Side-chain replacements in a nanobody against a ZP domain-containing protein

The target is a ZP domain-containing protein from a Lachnospiraceae bacterium.

Target sequence: MGAIRERDNRIDVICQHNRDRTIMPIKIRLTDEYGELQTYMILAYKDLSGQKDYTLPNGILVRGHIRTFECRISVFGTERLIRIAYNADDNIWRIVGV

Starting nanobody, numbered sequentially like the target: QVQLVESGGGLVQAGGSLKVSCAASGRIGSINIMAWFRQAPGKEREFVSGITRDGGTLYADSVKGRFTISRDNTKNTVSLQMDSLKPEDTAVYYCAASTYYLYVRFDEKMFDYWGQGTQVTVSS

A model of the two together, with the target as the first chain:
Amino acid sequence: MGAIRERDNRIDVICQHNRDRTIMPIKIRLTDEYGELQTYMILAYKDLSGQKDYTLPNGILVRGHIRTFECRISVFGTERLIRIAYNADDNIWRIVGV
Amino acid sequence: QVQLVESGGGLVQAGGSLKVSCAASGRIGSINIMAWFRQAPGKEREFVSGITRDGGTLYADSVKGRFTISRDNTKNTVSLQMDSLKPEDTAVYYCAASTYYLYVRFDEKMFDYWGQGTQVTVSS
Repeated sequence: MGAIRERDNRIDVICQHNRDRTIMPIKIRLTDEYGELQTYMILAYKDLSGQKDYTLPNGILVRGHIRTFECRISVFGTERLIRIAYNADDNIWRIVGV
Repeated sequence: QVQLVESGGGLVQAGGSLKVSCAASGRIGSINIMAWFRQAPGKEREFVSGITRDGGTLYADSVKGRFTISRDNTKNTVSLQMDSLKPEDTAVYYCAASTYYLYVRFDEKMFDYWGQGTQVTVSS
């Protein structure tokens, strides 16, 4: 059950990696409520990664390789707020909240 | 929290100039954009000008060529130099700050912090 959930929240992200090591998420692609892959433009984002190390509910300490972003996206003209995370160890992006 | 305090508003004759300033204090390290909005009586608040952390500037079409936004990072101050003022520029001018990086438009709902506003009145 946990492995299936992890795969269900994986997303595709077009992003820019800057030379100062910051990351700019530009577009996301995820599965909509009808099972179709949809691409959404990011209208604005906020980098939450500078908050600090944090502990997951299962007690695991997460250090500095997770970059978390709060994004405003356009879904058929309606603005929606999502949170996405990038893991630099495996280069995987995940949706981690709506 | 971030606090924004505007200053420099006042009364000026058409064709004149005025400078408004905004001092930012508090947890300003997360601010990516500072901007000016204005609201005339009976109208909705509208974007005037913005400046990014990297020094990029943006202006509403109605003020291009007349207004200049600048930033003093040592004083955490953003200023708007307003030249060739017109009666249509009469409004309360608000300083705003955002922790978001904005790709598209400077909508007011994208701004986290707001000043109290300063009145600018341009007489004909």

All structures and binding effects described here are computed predictions, not experimental measurements.

The first variant makes the replacement T99→I in the nanobody's CDR3, and predicted affinity falls. T99 hydrogen-bonds to target K46, whereas the variant cannot be placed on the target with confidence. Isoleucine keeps threonine's branched shape but is larger and has no hydroxyl, so the lost polar partner for the lysine is a likely cause. The starting design remains the current lead.

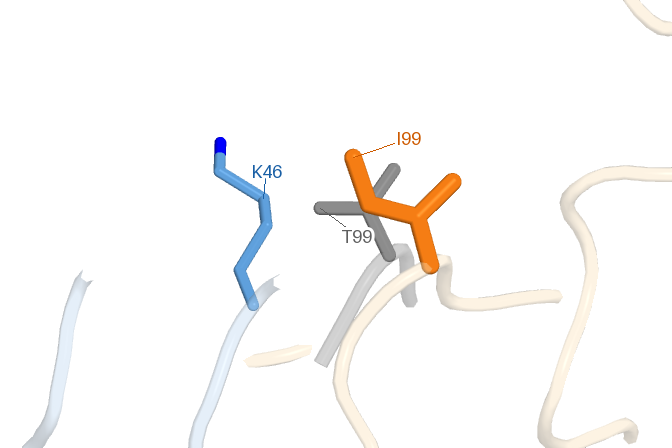
T99→I beside target K46, with the old side chain gray, the new one orange and target residues blue. In every panel, a dashed line is a polar contact in that particular model; a bond that most other predictions lack is treated as absent in the text.

Replacing Y100→L, Y101→F and Y103→D together in CDR3 makes predicted affinity fall steeply. Y100 lies against target A44, Y45, K46 and R72 and hydrogen-bonds to E70 and R72. Y101 pairs its backbone with target Y45, and Y103 covers a largely nonpolar patch of M24, P25, I26, I42, L43 and Y45. No reliable pose emerges, but removing the ring at 100 and putting a charge on that patch are both plausible costs.

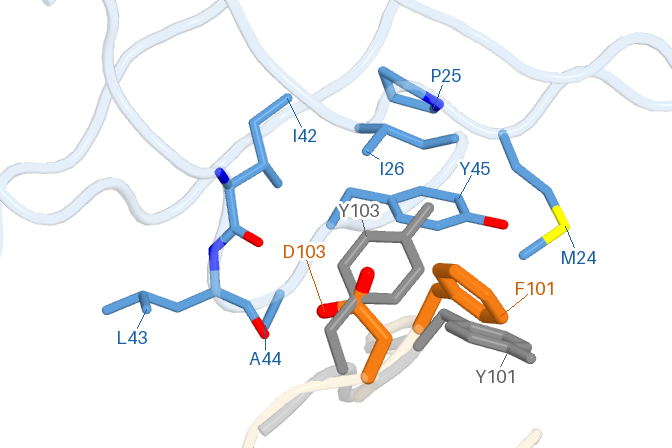
Y101→F and Y103→D, overlaid on the earlier pose, near target M24, I42, L43 and Y45.

With I28→T and S30→G in CDR1 and Y103→F in CDR3, predicted affinity falls, and the binding mode is uncertain. Neither original CDR1 residue has a lasting contact with the target. Phenylalanine cannot make Y103's hydrogen bond to the backbone of target P25, but this does not show that the bond is needed, since the CDR1 replacements could act indirectly.

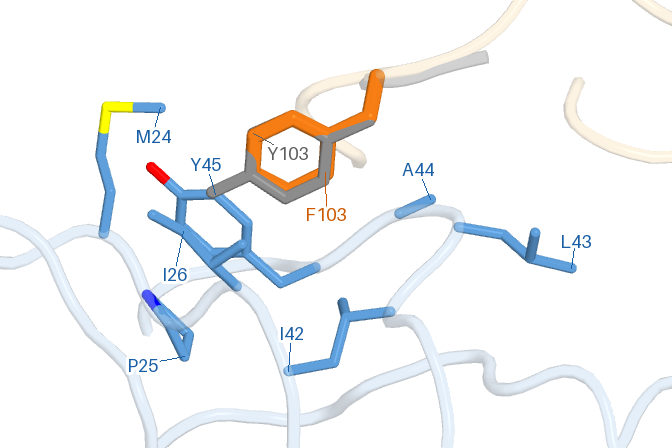
Y103→F among target M24, P25, I26, I42, L43 and Y45.

Predicted affinity falls sharply for Y100→N with Y101→S. The model finds no dependable placement. Asparagine and serine can form hydrogen bonds, but they probably cover too little of the surface that the two rings occupy around target Y45.

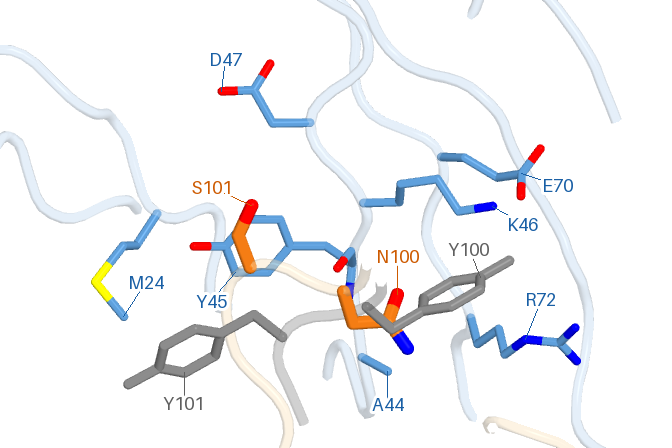
Y100→N and Y101→S, overlaid on the earlier pose, near target Y45, K46, E70 and R72.

Combining Y101→R with Y103→L brings a large rise in predicted affinity. R101 keeps the backbone pairing with target Y45 and still rests against that residue. L103 gives up contact with P25 and I26, including the hydrogen bond, but fits against M24, I42 and Y45 and keeps the backbone bond to L43.

Elsewhere in the loop, V104 gains its own backbone bond to target L43, R105 settles against L43, and D112 forms a salt bridge with target K46. A smaller nonpolar residue at 103 may let the loop lie closer along the target's strand, although the two replacements cannot be credited separately. This variant becomes the current lead.

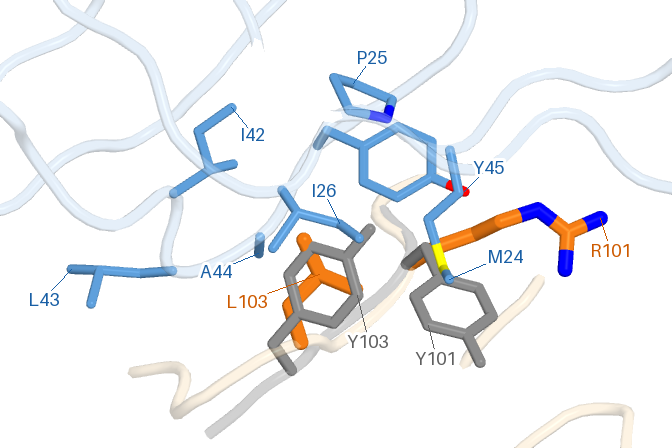
Y103→L and Y101→R with target M24, P25, I42, L43 and Y45.

Under Y100→Q, R101→K and D107→Y, all in CDR3, predicted affinity falls a long way. The pose is too uncertain to interpret. Tyrosine removes the negative charge that D107 holds near target E79, and lysine keeps the charge at 101, so suspicion rests mainly on the loss of Y100 and its contacts from target A44 to R72.

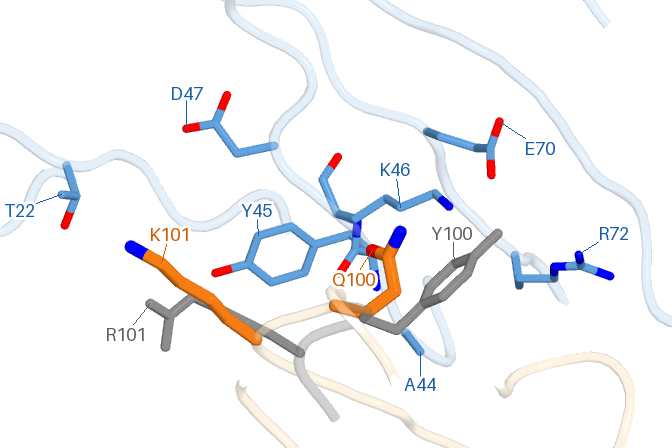
Y100→Q and R101→K, overlaid on the earlier pose, near target Y45, K46, E70 and R72.

The single CDR3 replacement K109→S makes predicted affinity rise. K109 forms a salt bridge with target E79 in the starting design, but in the current lead it only grazes E79 and R72. Serine hydrogen-bonds to R72, and a short, neutral side chain may suit the arginine better than another positive charge. S109 is carried forward in the current lead.

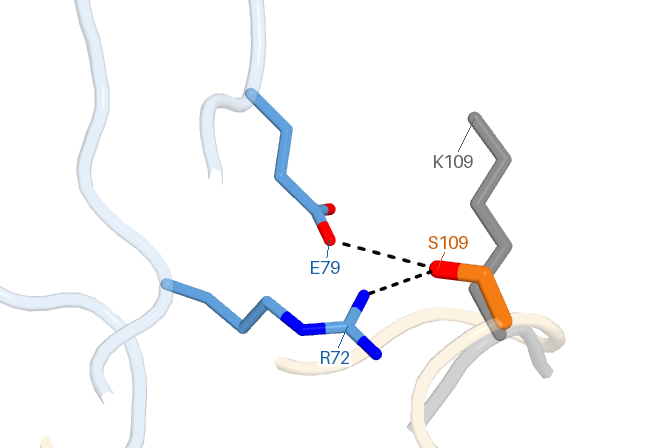
K109→S beside target R72 and E79.

When Y100→R is paired with D107→Q, predicted affinity falls heavily. No trustworthy complex is obtained. Glutamine should relieve repulsion between D107 and target E79, but arginine at 100 replaces a ring with a positive charge at a site flanked by target K46 and R72. That could outweigh any attraction to E70.

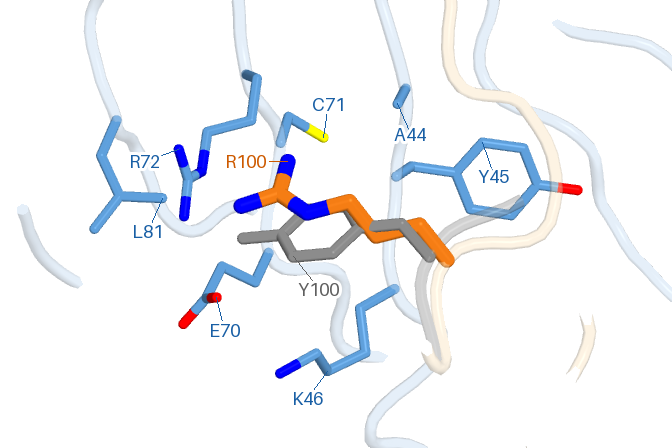
Y100→R, overlaid on the earlier pose, near target K46, E70, R72 and L81.

A variant with M34→T in CDR1 and Y100→W and D112→E in CDR3 shows a rise in predicted affinity. Tryptophan loses the tyrosine's hydrogen bonds to target E70 and R72, yet spreads across A44, Y45, K46, E70 and R72 and reaches L81. This suggests that a broad aromatic face matters more here than a hydroxyl.

Position 34 stays clear of the target, and E112 only brushes K46, where D112 had a salt bridge. R105 leaves target L43 for a salt bridge with E79, D107 is no longer close to E79, and V104 loses its backbone bond to L43. Which replacement drives the gain is unresolved, and all three enter the current lead.

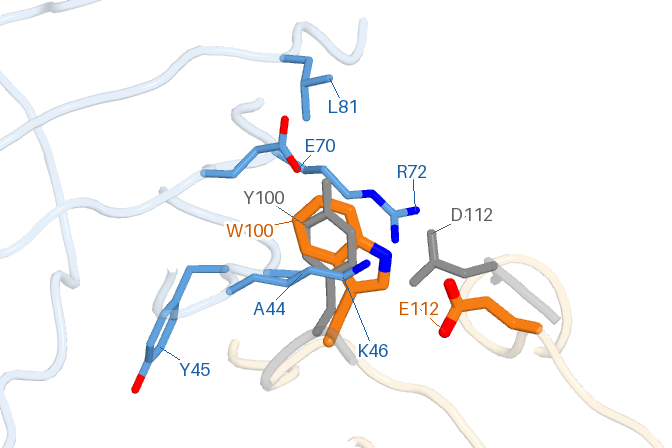
Y100→W and D112→E with target A44, Y45, K46, E70, R72 and L81.

Introducing D107→R and M110→L into CDR3 causes a large fall in predicted affinity. R107 reaches target L43 and forms a salt bridge with E79, S109 also bonds to E79, and L110 touches A44 as well as methionine's partner, R72. However, R105 loses its bridge to E79 and V104 loses contact with target M41. The new contacts apparently do not repay the rearrangement.

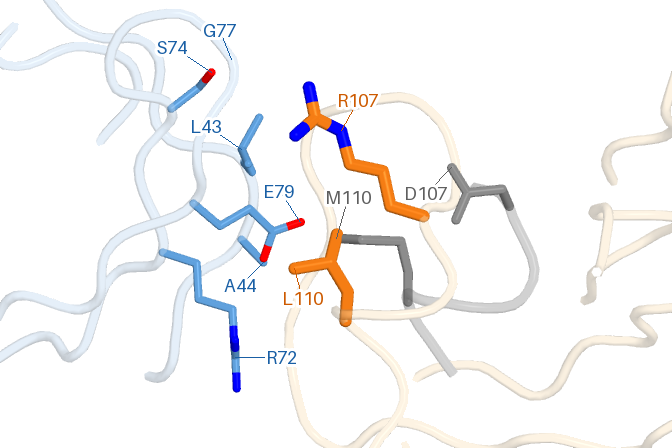
M110→L and D107→R near target L43, A44, R72 and E79.

With M110→L alone, predicted affinity falls. Both side chains lie against target R72, and the variant even adds contact between R105 and target L43 and a salt bridge from E112 to target K46. The contacts do not explain the loss, though flexible, unbranched methionine may follow the arginine's surface more closely.

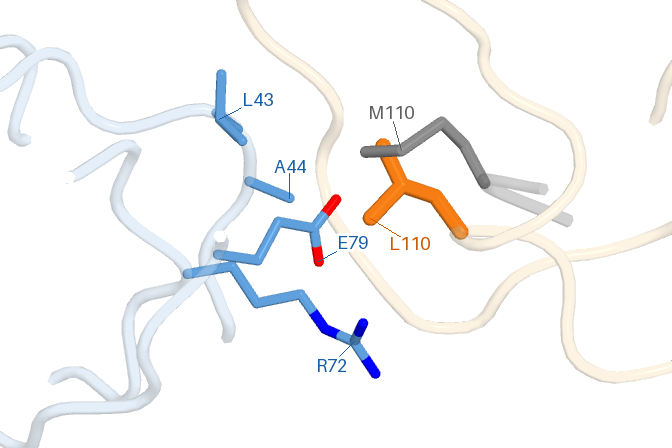
M110→L near target L43, A44, R72 and E79.

Predicted affinity falls when L103→V is combined with S109→D. Valine keeps leucine's contacts and adds packing with target L43, where V104 and R105 also gain contacts. S109 is by now only lightly in touch with target R72. Aspartate forms a salt bridge there, but sits close to the like-charged E79, as D107 again does. The bridge from R105 to E79 and the contact of V104 with M41 disappear. Crowded negative charge is a plausible cause, though the shorter valine may contribute.

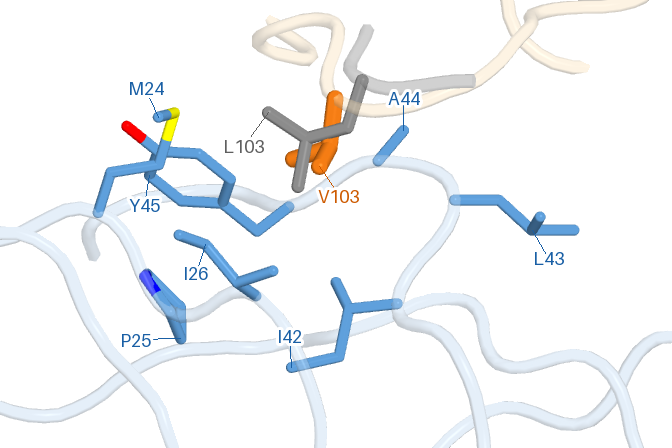
L103→V among target M24, I42, L43 and Y45.

The CDR3 replacements T99→I, L102→Y and S109→Y produce a steep fall in predicted affinity. The model cannot settle on a pose. Isoleucine again removes the hydroxyl that bonds to target K46, a change that is costly even alone. L102 only skims target L43 and A44, as S109 does R72, and tyrosines may be too bulky at these margins.

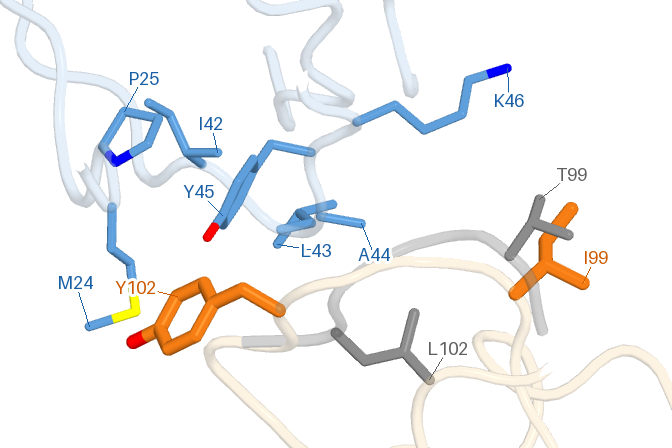
L102→Y and T99→I near target L43, A44, Y45 and K46.

For W100→Q, R101→S and L103→Y together, predicted affinity falls far below that of the current lead, and the placement is unreliable. Glutamine cannot match tryptophan's coverage from target A44 to L81, serine offers Y45 little surface, and 103 reverts to its bulkier starting residue. Any of these could contribute.

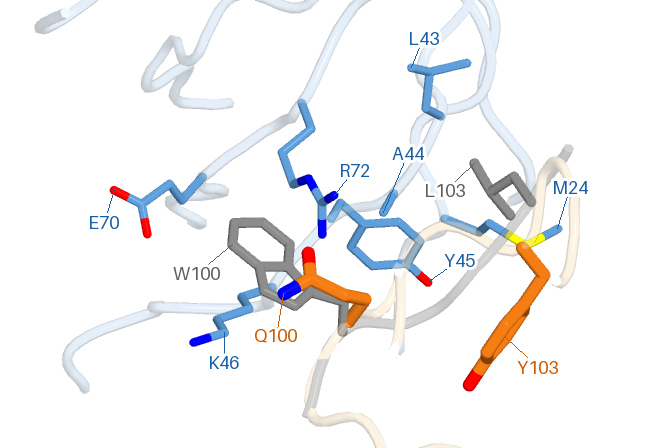
L103→Y and W100→Q, overlaid on the earlier pose, near target M24, L43, Y45, K46 and R72.

A variant carrying T99→R, R101→K and S109→G gives a large fall in predicted affinity. K101 preserves arginine's contacts with target Y45, while G109 loses serine's light touch on R72. R99 presses against target K46, exchanging a hydrogen bond for a meeting of positive charges. This repulsion is the most evident liability, and new bonds from V104 to target L43 and from E112 to K46 do not rescue the variant.

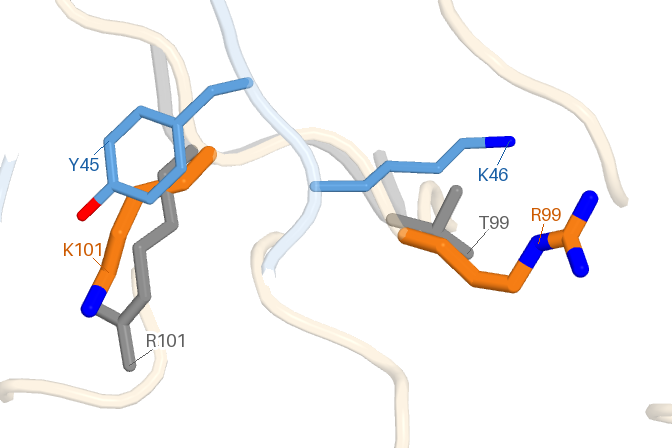
R101→K and T99→R beside target Y45 and K46.

Pairing T57→I in CDR2 with D107→R makes predicted affinity fall. Position 57 has no stable target contact with either side chain. R107 forms a salt bridge with target E79 while R105 loses its own, so the acid merely changes partners. V104 gains a backbone bond to target L43 and E112 a bridge to K46, evidently without making up the difference.

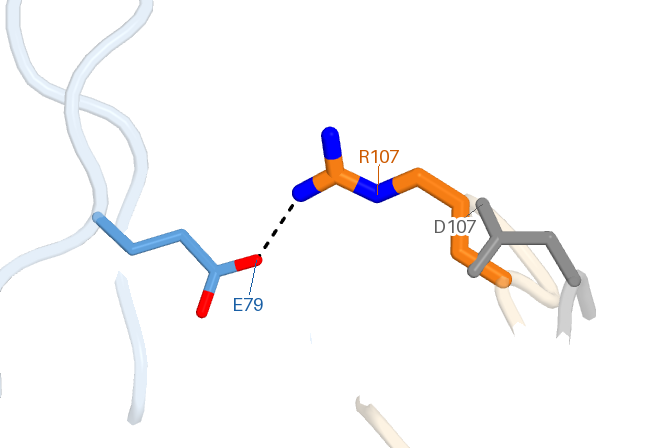
D107→R beside target E79.

With W100→D, R101→L and R105→M, predicted affinity falls sharply. The complex is not modelled with confidence. Aspartate might complement target K46 and R72, but it lacks tryptophan's surface and would sit near E70. Leucine alters the side chain against target Y45, and methionine cannot form R105's salt bridge with E79.

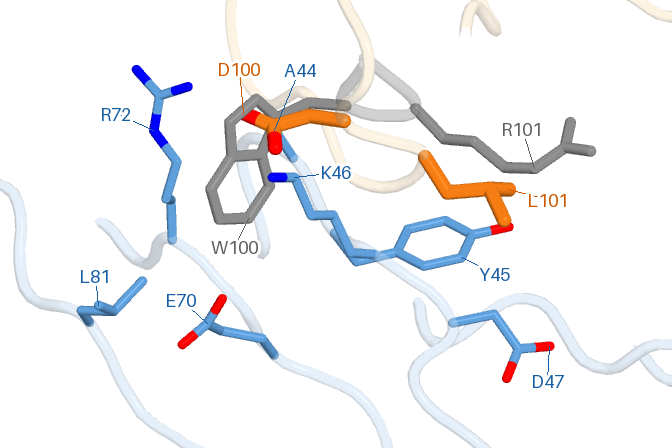
W100→D and R101→L, overlaid on the earlier pose, near target Y45, K46, E70 and R72.

On its own, D107→R leads to a fall in predicted affinity. D107 makes no persistent target contact, and arginine only just reaches E79. E112 gains a bridge to target K46, but V104 leaves M41 and R105 loses E79. That bridge from R105 is lost in every variant with R107, suggesting that the second arginine disturbs the first.

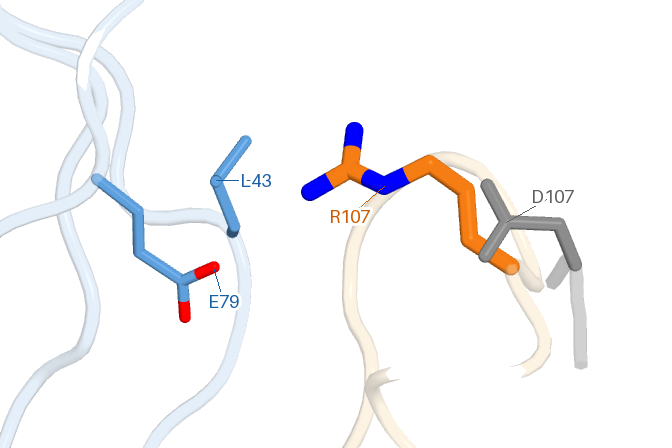
D107→R near target L43 and E79.

The best design overall carries M34→T, Y100→W, Y101→R, Y103→L, K109→S and D112→E. Its predicted affinity is far above that of the starting nanobody, and its interface is modelled with confidence.

Final sequence: QVQLVESGGGLVQAGGSLKVSCAASGRIGSINITAWFRQAPGKEREFVSGITRDGGTLYADSVKGRFTISRDNTKNTVSLQMDSLKPEDTAVYYCAASTWRLLVRFDESMFEYWGQGTQVTVSS

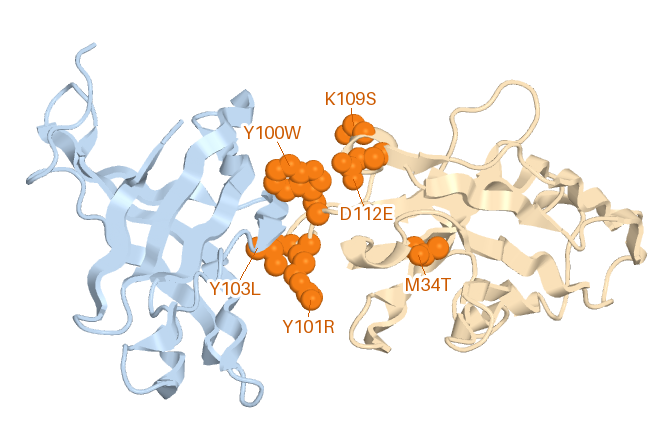
The whole final complex, with the target pale blue, the nanobody pale orange and the side chains that differ from the start as orange spheres.

The predictions favor a CDR3 that runs along the target's strand from L43 to K46, held by backbone bonds from nanobody positions 101 and 103. They favor a small hydroxyl-bearing residue at 99 for target K46, and a large aromatic at 100, where the best design's tryptophan reaches L81. Every variant without an aromatic at 100 falls steeply, although each also carries other replacements. Arginine at 101 and leucine at 103 work well as a pair, the first against target Y45 and the second on the nonpolar patch of M24, I42 and Y45. Nanobody V104 covers target M41 and L43, and R105 supplies the positive partner for E79. Beside target R72, serine is preferred to lysine at 109 and methionine to leucine at 110.

The predictions argue against isoleucine at 99 and a second arginine at 107. Less directly, they also discourage positive charge at 99 or 100 beside target K46, and added negative charge near E79. A new salt bridge is a poor guide by itself, since several variants gain one and still fall in predicted affinity.